The starting design is an 87-residue helical minibinder that rests two of its helices against its target, 2-amino-4-hydroxy-6-hydroxymethyldihydropteridine pyrophosphokinase from Flavobacteriales. All structures and outcomes here are predictions from a model, untested by experiment.

Target sequence: MSQNKVVLLLGSNLGDQKKNLEHALQKISEGGNEISQTSEFLITEPVEFVSSNIFCNIASIIFTRLSPIQLLDFVKGIEAEMGRINDSTSSGGYSDRIIDIDIIKYNDLKFRSERLEIPHQKHLFERDFSKILLKDFI

Starting design: MDDYDSAADVVEALFDLADEGRASEGIEALERWVDRRPVDEEAYEQIESVYDYFKSRSDRYSAEDIRRLEKLAERVRRRVERARRRQ

Co-folded model of the target and the binder:
Amino acid sequence: MSQNKVVLLLGSNLGDQKKNLEHALQKISEGGNEISQTSEFLITEPVEFVSSNIFCNIASIIFTRLSPIQLLDFVKGIEAEMGRINDSTSSGGYSDRIIDIDIIKYNDLKFRSERLEIPHQKHLFERDFSKILLKDFI
Amino acid sequence: MDDYDSAADVVEALFDLADEGRASEGIEALERWVDRRPVDEEAYEQIESVYDYFKSRSDRYSAEDIRRLEKLAERVRRRVERARRRQ
């Protein structure tokens, strides 16, 4: 009953990107969260000299009973579980990831710490692909 | 112990304590932090949104804790508004 509406942005640029995104959504659902809405896949071209892999992103609305900090820990756990074998060094500030899960909004909460910024400023205001994908979700 | 650098840091501590069933301790820490420092619009917005979170979870948190946060948010709002009028 007392569930929190959360907007997530998921991304992958390693392996089978669409399968990775679907697998992450499955893990989110298995954690007791309700997936209410999911965007179409957005595929973008590789970033030259940083990665030769395509990027695939989706946005999702979920409902969760987890607190903001519990949810952060939960999604970080999914990233670690799916990407554990890919903790070897990656290029600079732009690394290849099996899965990346960002919390974009949590309800009308405004919260900015070292670990968590919501609403997520870069995805909402600075990244073109994110703004396009999140347009109908925020 | 209660030497937090920002409102967000003490709010994060509040969420951690609340998740452990110790919300009243976290609210007390937030109250002390607010009372020892000037607060700005950003701090008020964060505190107000935290009150809204706890209020929306009245099935989990006590009415006393929710009322403490309501009063704190109102106190901070008045301080921010008063400071703005003096400028």
């Amino acid at each position: 009953m007392s569930q929190n509406k959360v907007v997530l942005l998921l991304g992958s640029n390693l392996g089978d990107q669409k399968k990775n995104l679907e697998h992450a959504l499955q893990k989110i659902s298995e954690g007791g969260n309700e997936i209410s809405q999911t965007s179409e896949f957005l595929i973008t071209e590789p970033v030259e000299f940083v990665s030769s892999n395509i990027f695939c992103n989706i946005a999702s609305i979920i409902f969760t009973r987890l607190s903001p900090i519990q949810l952060l820990d939960f999604v970080k756990g999914i990233e670690a579980e799916m990407g554990r074998i890919n903790d070897s060094t990656s290029s600079g500030g732009y690394s290849d990831r099996i899965i990346d899960i960002d919390i974009i909004k949590y309800n009308d909460l405004k919260f900015r710490s070292e670990r968590l910024e919501i609403p997520h400023q870069k995805h909402l205001f600075e990244r073109d692909f994110s703004k396009i994908l999140l347009k109908d979700f925020i | 112990m209660d030497d937090y650098d920002s409102a967000a840091d003490v709010v994060e501590a509040l969420f951690d304590l609340a998740d452990e069933g110790r919300a009243s301790e976290g609210i007390e820490a937030l109250e002390r932090w607010v009372d020892r420092r000037p607060v700005d619009e950003e701090a008020y917005e964060q505190i107000e949104s935290v009150y809204d979170y706890f209020k929306s979870r009245s099935d989990r948190y006590s009415a006393e804790d929710i009322r403490r946060l309501e009063k704190l948010a109102e106190r901070v709002r008045r301080r921010v508004e008063r400071a703005r009028r003096r400028q």

On binder helix 1, A8, V11, E12, F15 and D19 cover a surface that includes the target's nonpolar P68, I69, L109 and F111. On helix 3, E42, Q46, S49 and Y53 follow the target's Y106 to R112 stretch, and the next binder loop reaches target S2. Each trial is made on the best design so far, called the reference.

Trial 1. What happens when the binder takes E12N, D19R and R57N together?

Result: Computed binding goes down sharply. Binder N12 keeps a hydrogen bond to target S113 but loses the packing on I69 and F111 and the salt bridge to R115. Binder R19 trades a hydrogen bond to target S67 for a salt bridge to D73, and binder N57 adds a hydrogen bond to target N4. The whole pose shifts, and no single mutation can be blamed.

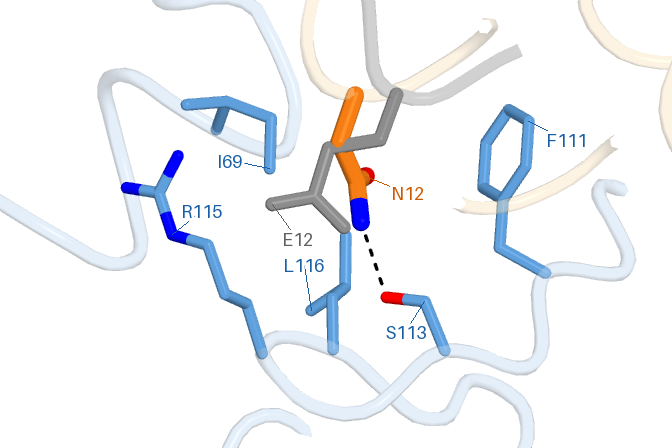
E12N is shown with the old side chain in gray, the new one in orange, and target I69, F111, S113 and R115 in blue. Here and below, any dashes link polar atoms that lie close in one sampled model; the text counts only contacts that most of the models share.

Trial 2. What does D19K do on its own?

Result: The variant comes out far behind in the prediction. The aspartate on helix 1 hydrogen-bonds to target S67 and lies against Q70; with lysine, the model cannot place the binder reliably. Lysine is longer, oppositely charged and unable to accept a hydrogen bond, so this site probably suits a short acceptor.

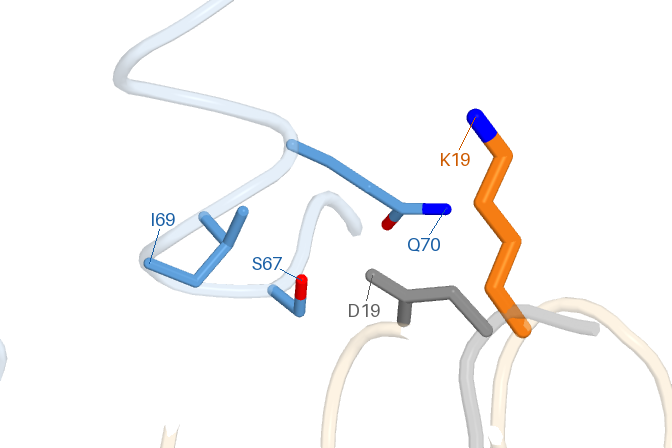
D19K is shown beside target S67, I69 and Q70.

Trial 3. How does the combination of E12V, D52N and S56H fare?

Result: It is more likely to bind, by the model, and becomes the reference. Binder V12 only grazes the target residues that glutamate engages, but binder D16 takes over the salt bridge to target R115, and binder F15 gains contact with target F111. Binder position 56 goes from brushing target S2 to forming a backbone hydrogen bond with it, while position 52 has no steady contact before or after. The gain belongs to the three mutations as a set.

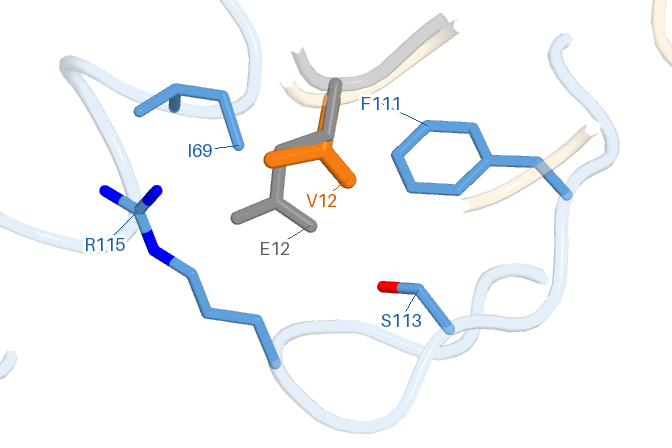
E12V is shown among target I69, F111, S113 and R115.

Trial 4. What comes of S6T, in a loop near the start of the binder?

Result: Computed binding is about the same, and the mutation is not kept. Neither serine nor threonine holds a contact with the target, so the added methyl group seems to have little to act on.

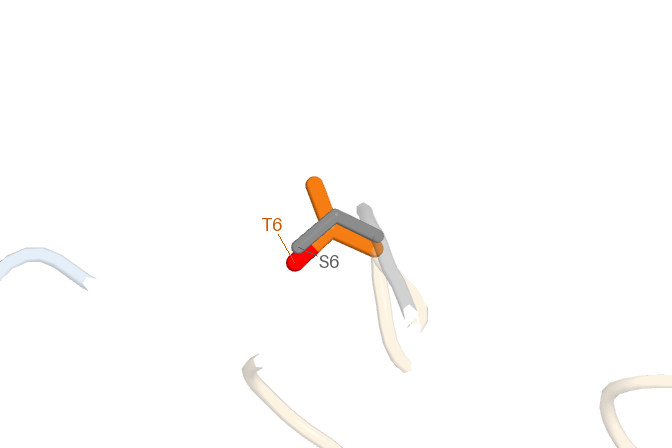
S6T is shown with no target residue near enough to draw.

Trial 5. Where do E42L, E45Y and R57E leave the design?

Result: It falls far behind in the prediction. In the reference, binder E42 forms a salt bridge with target R112, binder E45 skims target K110, and binder R57 skims target S2 and N4. The variant has no dependable pose from which to read new contacts. Leucine cannot make that salt bridge, a plausible cost, though the other two mutations may matter as much.

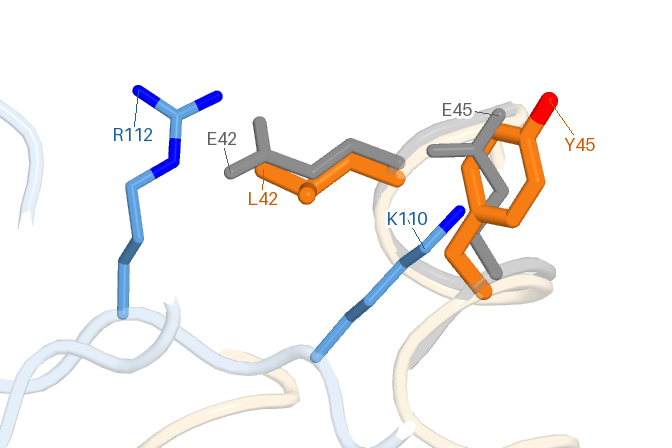
E45Y and E42L are laid onto the reference pose near target K110 and R112.

Trial 6. What is the effect of A8T, on helix 1?

Result: By the model, this design is much less likely to bind. Threonine keeps alanine's contact with target S113 and adds a hydrogen bond to the backbone of target R112. However, binder Q46 loses its own bond to that backbone and its contact with target F111, and binder D16 parts from target R115. The branched side chain may take up room that the helices need to seat properly.

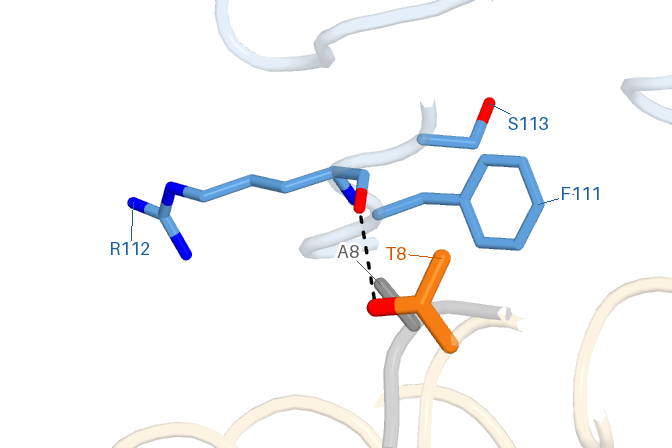
A8T is shown against target F111, R112 and S113.

Trial 7. How does the interface respond to S49E, on helix 3?

Result: Computed binding goes down steeply. Serine nestles against target L109 and K110 and hydrogen-bonds to the K110 backbone. Glutamate lies against target D108 and L109 without that bond, and binder A8 and Q46 lose contacts too. The likely reading is that helix 3 passes too close to the target here for a long, charged side chain.

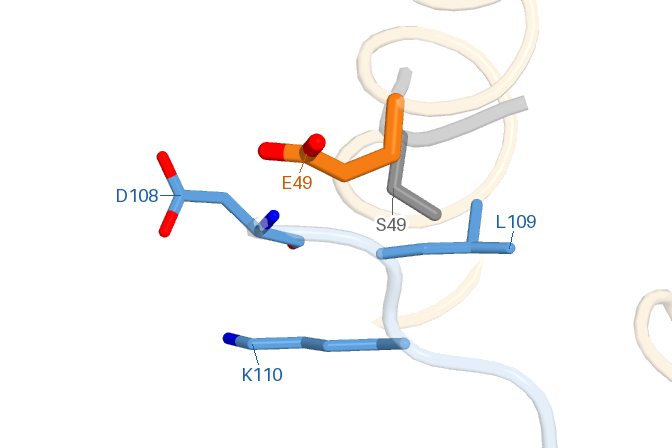
S49E is shown next to target D108, L109 and K110.

Trial 8. What if F15Y adds a hydroxyl group to a ring on helix 1?

Result: The prediction puts it far behind the reference. Phenylalanine touches target P68, I69, L109 and F111, and tyrosine keeps all but L109. Binder D16 also loses its salt bridge, and binder S49 its packing against target K110. This nonpolar patch probably offers a hydroxyl little in return for the water it must shed.

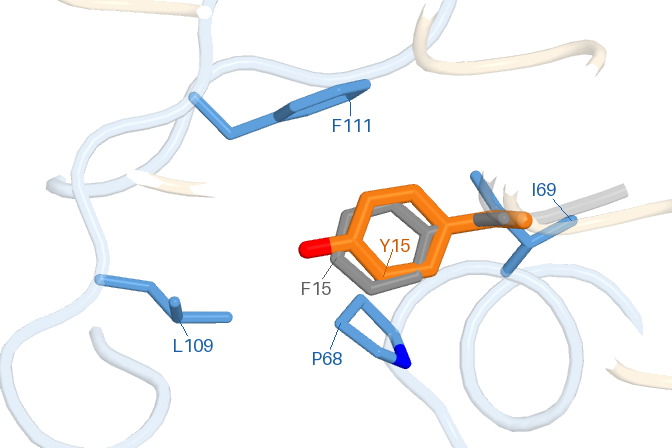
F15Y is shown among target P68, I69, L109 and F111.

Trial 9. What follows from putting E42K, E45R and S49K on helix 3?

Result: The variant is far less likely to bind, by the model, which finds no convincing placement for it. The original residues supply the salt bridge to target R112, a glancing contact with K110 and the hydrogen bond to its backbone. Their replacements bring positive charges toward these positive target residues, so repulsion is a reasonable guess, as is crowding at binder position 49.

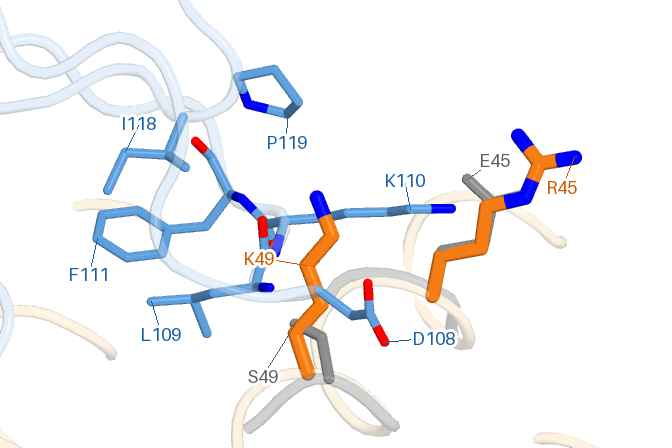
S49K and E45R are laid onto the reference pose beside target D108, L109, K110 and F111.

Trial 10. What difference does Q46N make, shortening a side chain by one carbon?

Result: It comes out ahead in the prediction and is carried into the reference. Glutamine lies against target K110 and F111 and hydrogen-bonds to the backbone of R112. Asparagine stays on F111 but bonds to the backbone of K110 instead. The shorter amide may better match the distance from helix 3 to this stretch of target backbone.

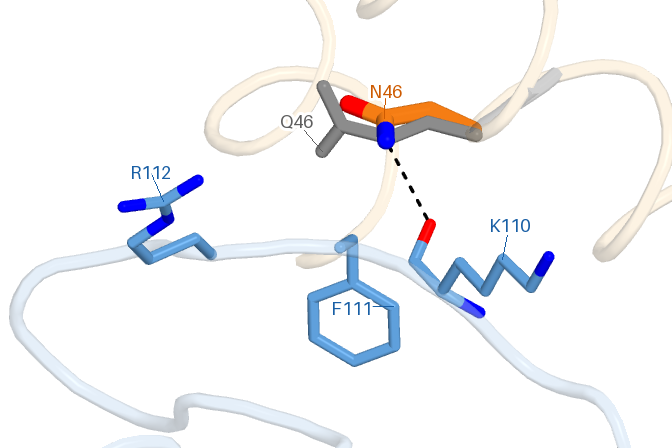
Q46N is shown with target K110, F111 and R112.

Trial 11. How does A8G compare?

Result: Computed binding goes up, and A8G joins the reference. Alanine at this stage presses against target F111, R112 and S113, whereas glycine only brushes them, and binder F15 loses its packing on target F111. The contacts alone do not explain the gain, and glycine usually costs a helix some stability. Taken with A8T, though, it suggests that space is tight here.

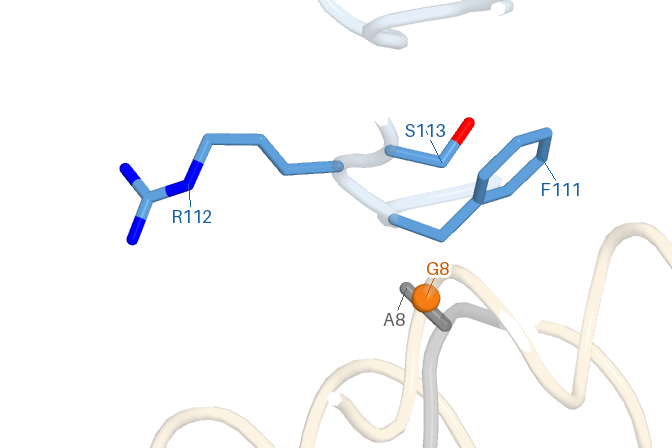
A8G is shown facing target F111, R112 and S113.

Trial 12. What happens when V12E restores the starting residue?

Result: The two designs come out about level in the prediction, so valine stays. Both side chains contact target I69 and R115, but glutamate exchanges F111 for a hydrogen bond to S113. Binder D9 gains a bond to the backbone of target E114 and binder F15 regains target F111, while binder D16 and E42 lose their salt bridges and D59 its hydrogen bond. These changes appear to cancel, a reason not to credit valine alone for trial 3.

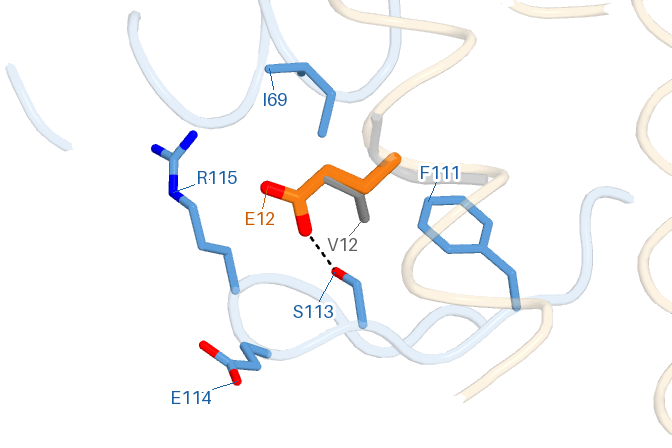
V12E is shown near target I69, F111, S113, E114 and R115.

Trial 13. What do D16N, V50N and N52Q do together?

Result: Computed binding goes a long way down. Binder position 16 loses its salt bridge to target R115 and merely grazes I69. Binder position 50 stays in faint contact around target L109, and position 52 loses its light touch on target D108. Nearby, binder F15 swaps target L109 for F111, and binder N46 moves its backbone bond from target K110 to R112. The lost charge pair may be responsible, but so may a polar residue replacing valine in helix 3.

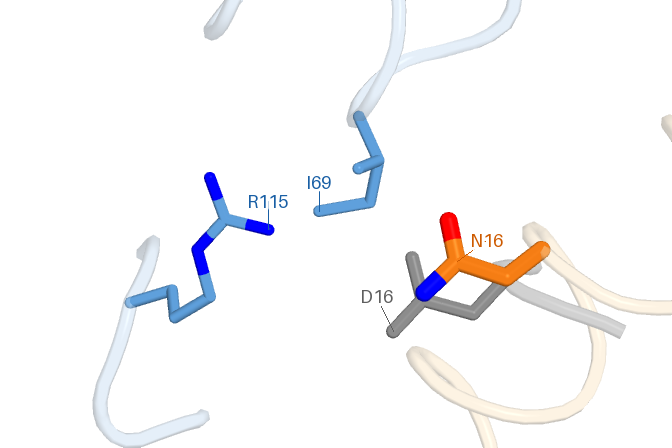
D16N is shown alongside target I69 and R115.

Trial 14. How does the design fare with G8D?

Result: It is much less likely to bind, by the model. Aspartate rests against target R112 and S113, which glycine hardly reaches. Meanwhile, binder V12 loses target F111, binder N46 its bond to target K110, and binder Y53 its contact with target L109. Even with an arginine nearby, any benefit of the negative charge seems outweighed by its bulk.

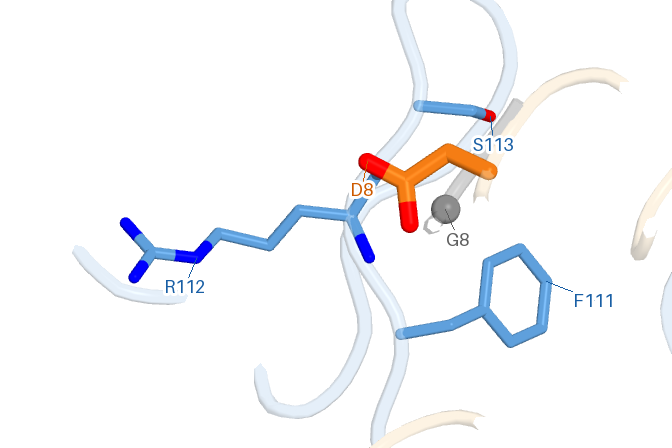
G8D is shown against target F111, R112 and S113.

Trial 15. What does H56A do at the end of helix 3?

Result: Computed binding hardly moves, and the reference keeps histidine. Either residue only skims target S2, although binder D59 loses its hydrogen bond to that serine in the variant. Neither the histidine ring nor that bond appears essential.

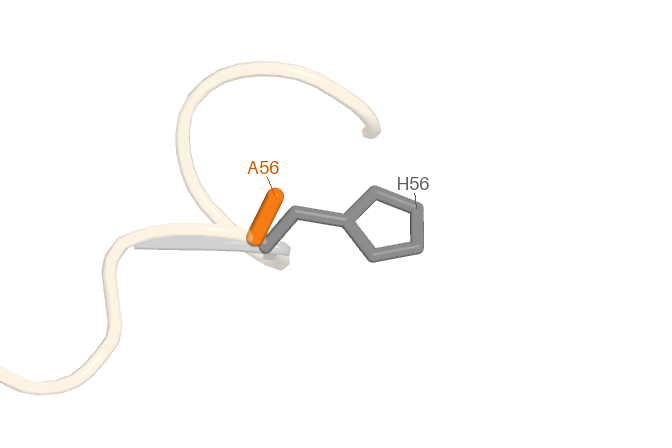
H56A is shown with no target residue close enough to include.

Trial 16. What is the effect of removing a charge with E45Q?

Result: The variant is about as likely to bind, by the model, and is not adopted. Glutamate and glutamine both make only passing contact with target K110, so this charge on helix 3 probably contributes little.

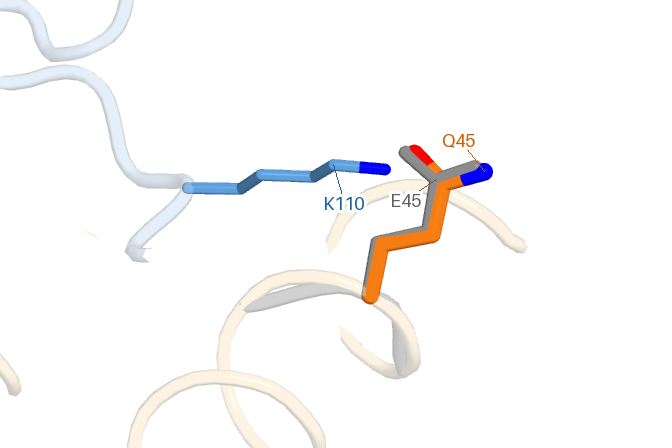
E45Q is shown near target K110.

Trial 17. What if V11I enlarges a nonpolar side chain on helix 1?

Result: It roughly ties with the reference in the prediction, and valine remains. Both residues sit against target F111, and with isoleucine binder F15 reaches it as well. There seems to be room for the extra carbon, but no clear reward.

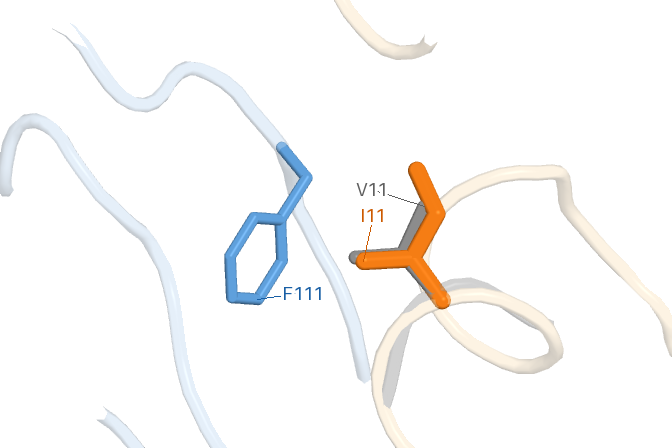
V11I is shown beside target F111.

Trial 18. What comes of reversing a charge on helix 4 with E74R?

Result: Computed binding is essentially unchanged, and the reference stands. Neither residue has a lasting contact with the target, which presumably explains why the reversal is tolerated.

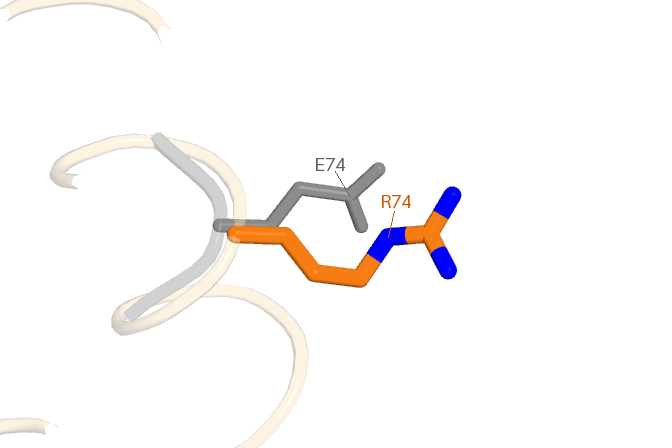
E74R is shown with no target residue in drawing range.

The best design overall is the one from trial 11. It carries A8G, E12V, Q46N, D52N and S56H, comes out far ahead of the start in the prediction, and has a confidently modelled interface.

Final design: MDDYDSAGDVVVALFDLADEGRASEGIEALERWVDRRPVDEEAYENIESVYNYFKHRSDRYSAEDIRRLEKLAERVRRRVERARRRQ

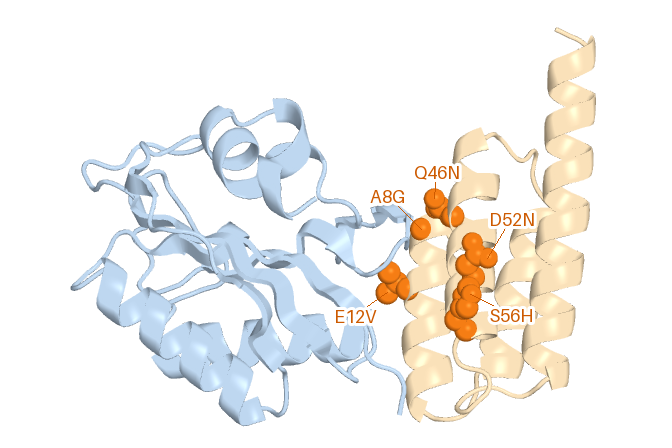
The final complex is shown with the target in pale blue, the binder in pale orange, and side chains that differ from the start as orange spheres.

So what does this target want from a binder? The predictions favor nonpolar cover for target P68, I69, L109 and F111, supplied by phenylalanine at binder position 15 and valine or isoleucine at 11. Position 12 accepts valine or glutamate. Binder Y53 lies against target Y106 and L109, though no trial probes it.

Along target K110 to S113, they favor small side chains: glycine at binder position 8, with asparagine at 46 and serine at 49 bonding to the backbone of target K110. Around this center they appear to favor acidic residues, with binder D19 meeting target S67, binder D16 meeting target R115 and binder E42 meeting target R112. The case for the two salt bridges is weaker, since those residues are mutated only in combinations and trial 12 loses both bridges at no net cost.

By the model, the things to avoid on the binder are added bulk at position 8, tyrosine at 15, a positive charge at 19, a long charged side chain at 49, and a run of positive residues on the contacting face of helix 3. A new contact is best judged together with the contacts it displaces.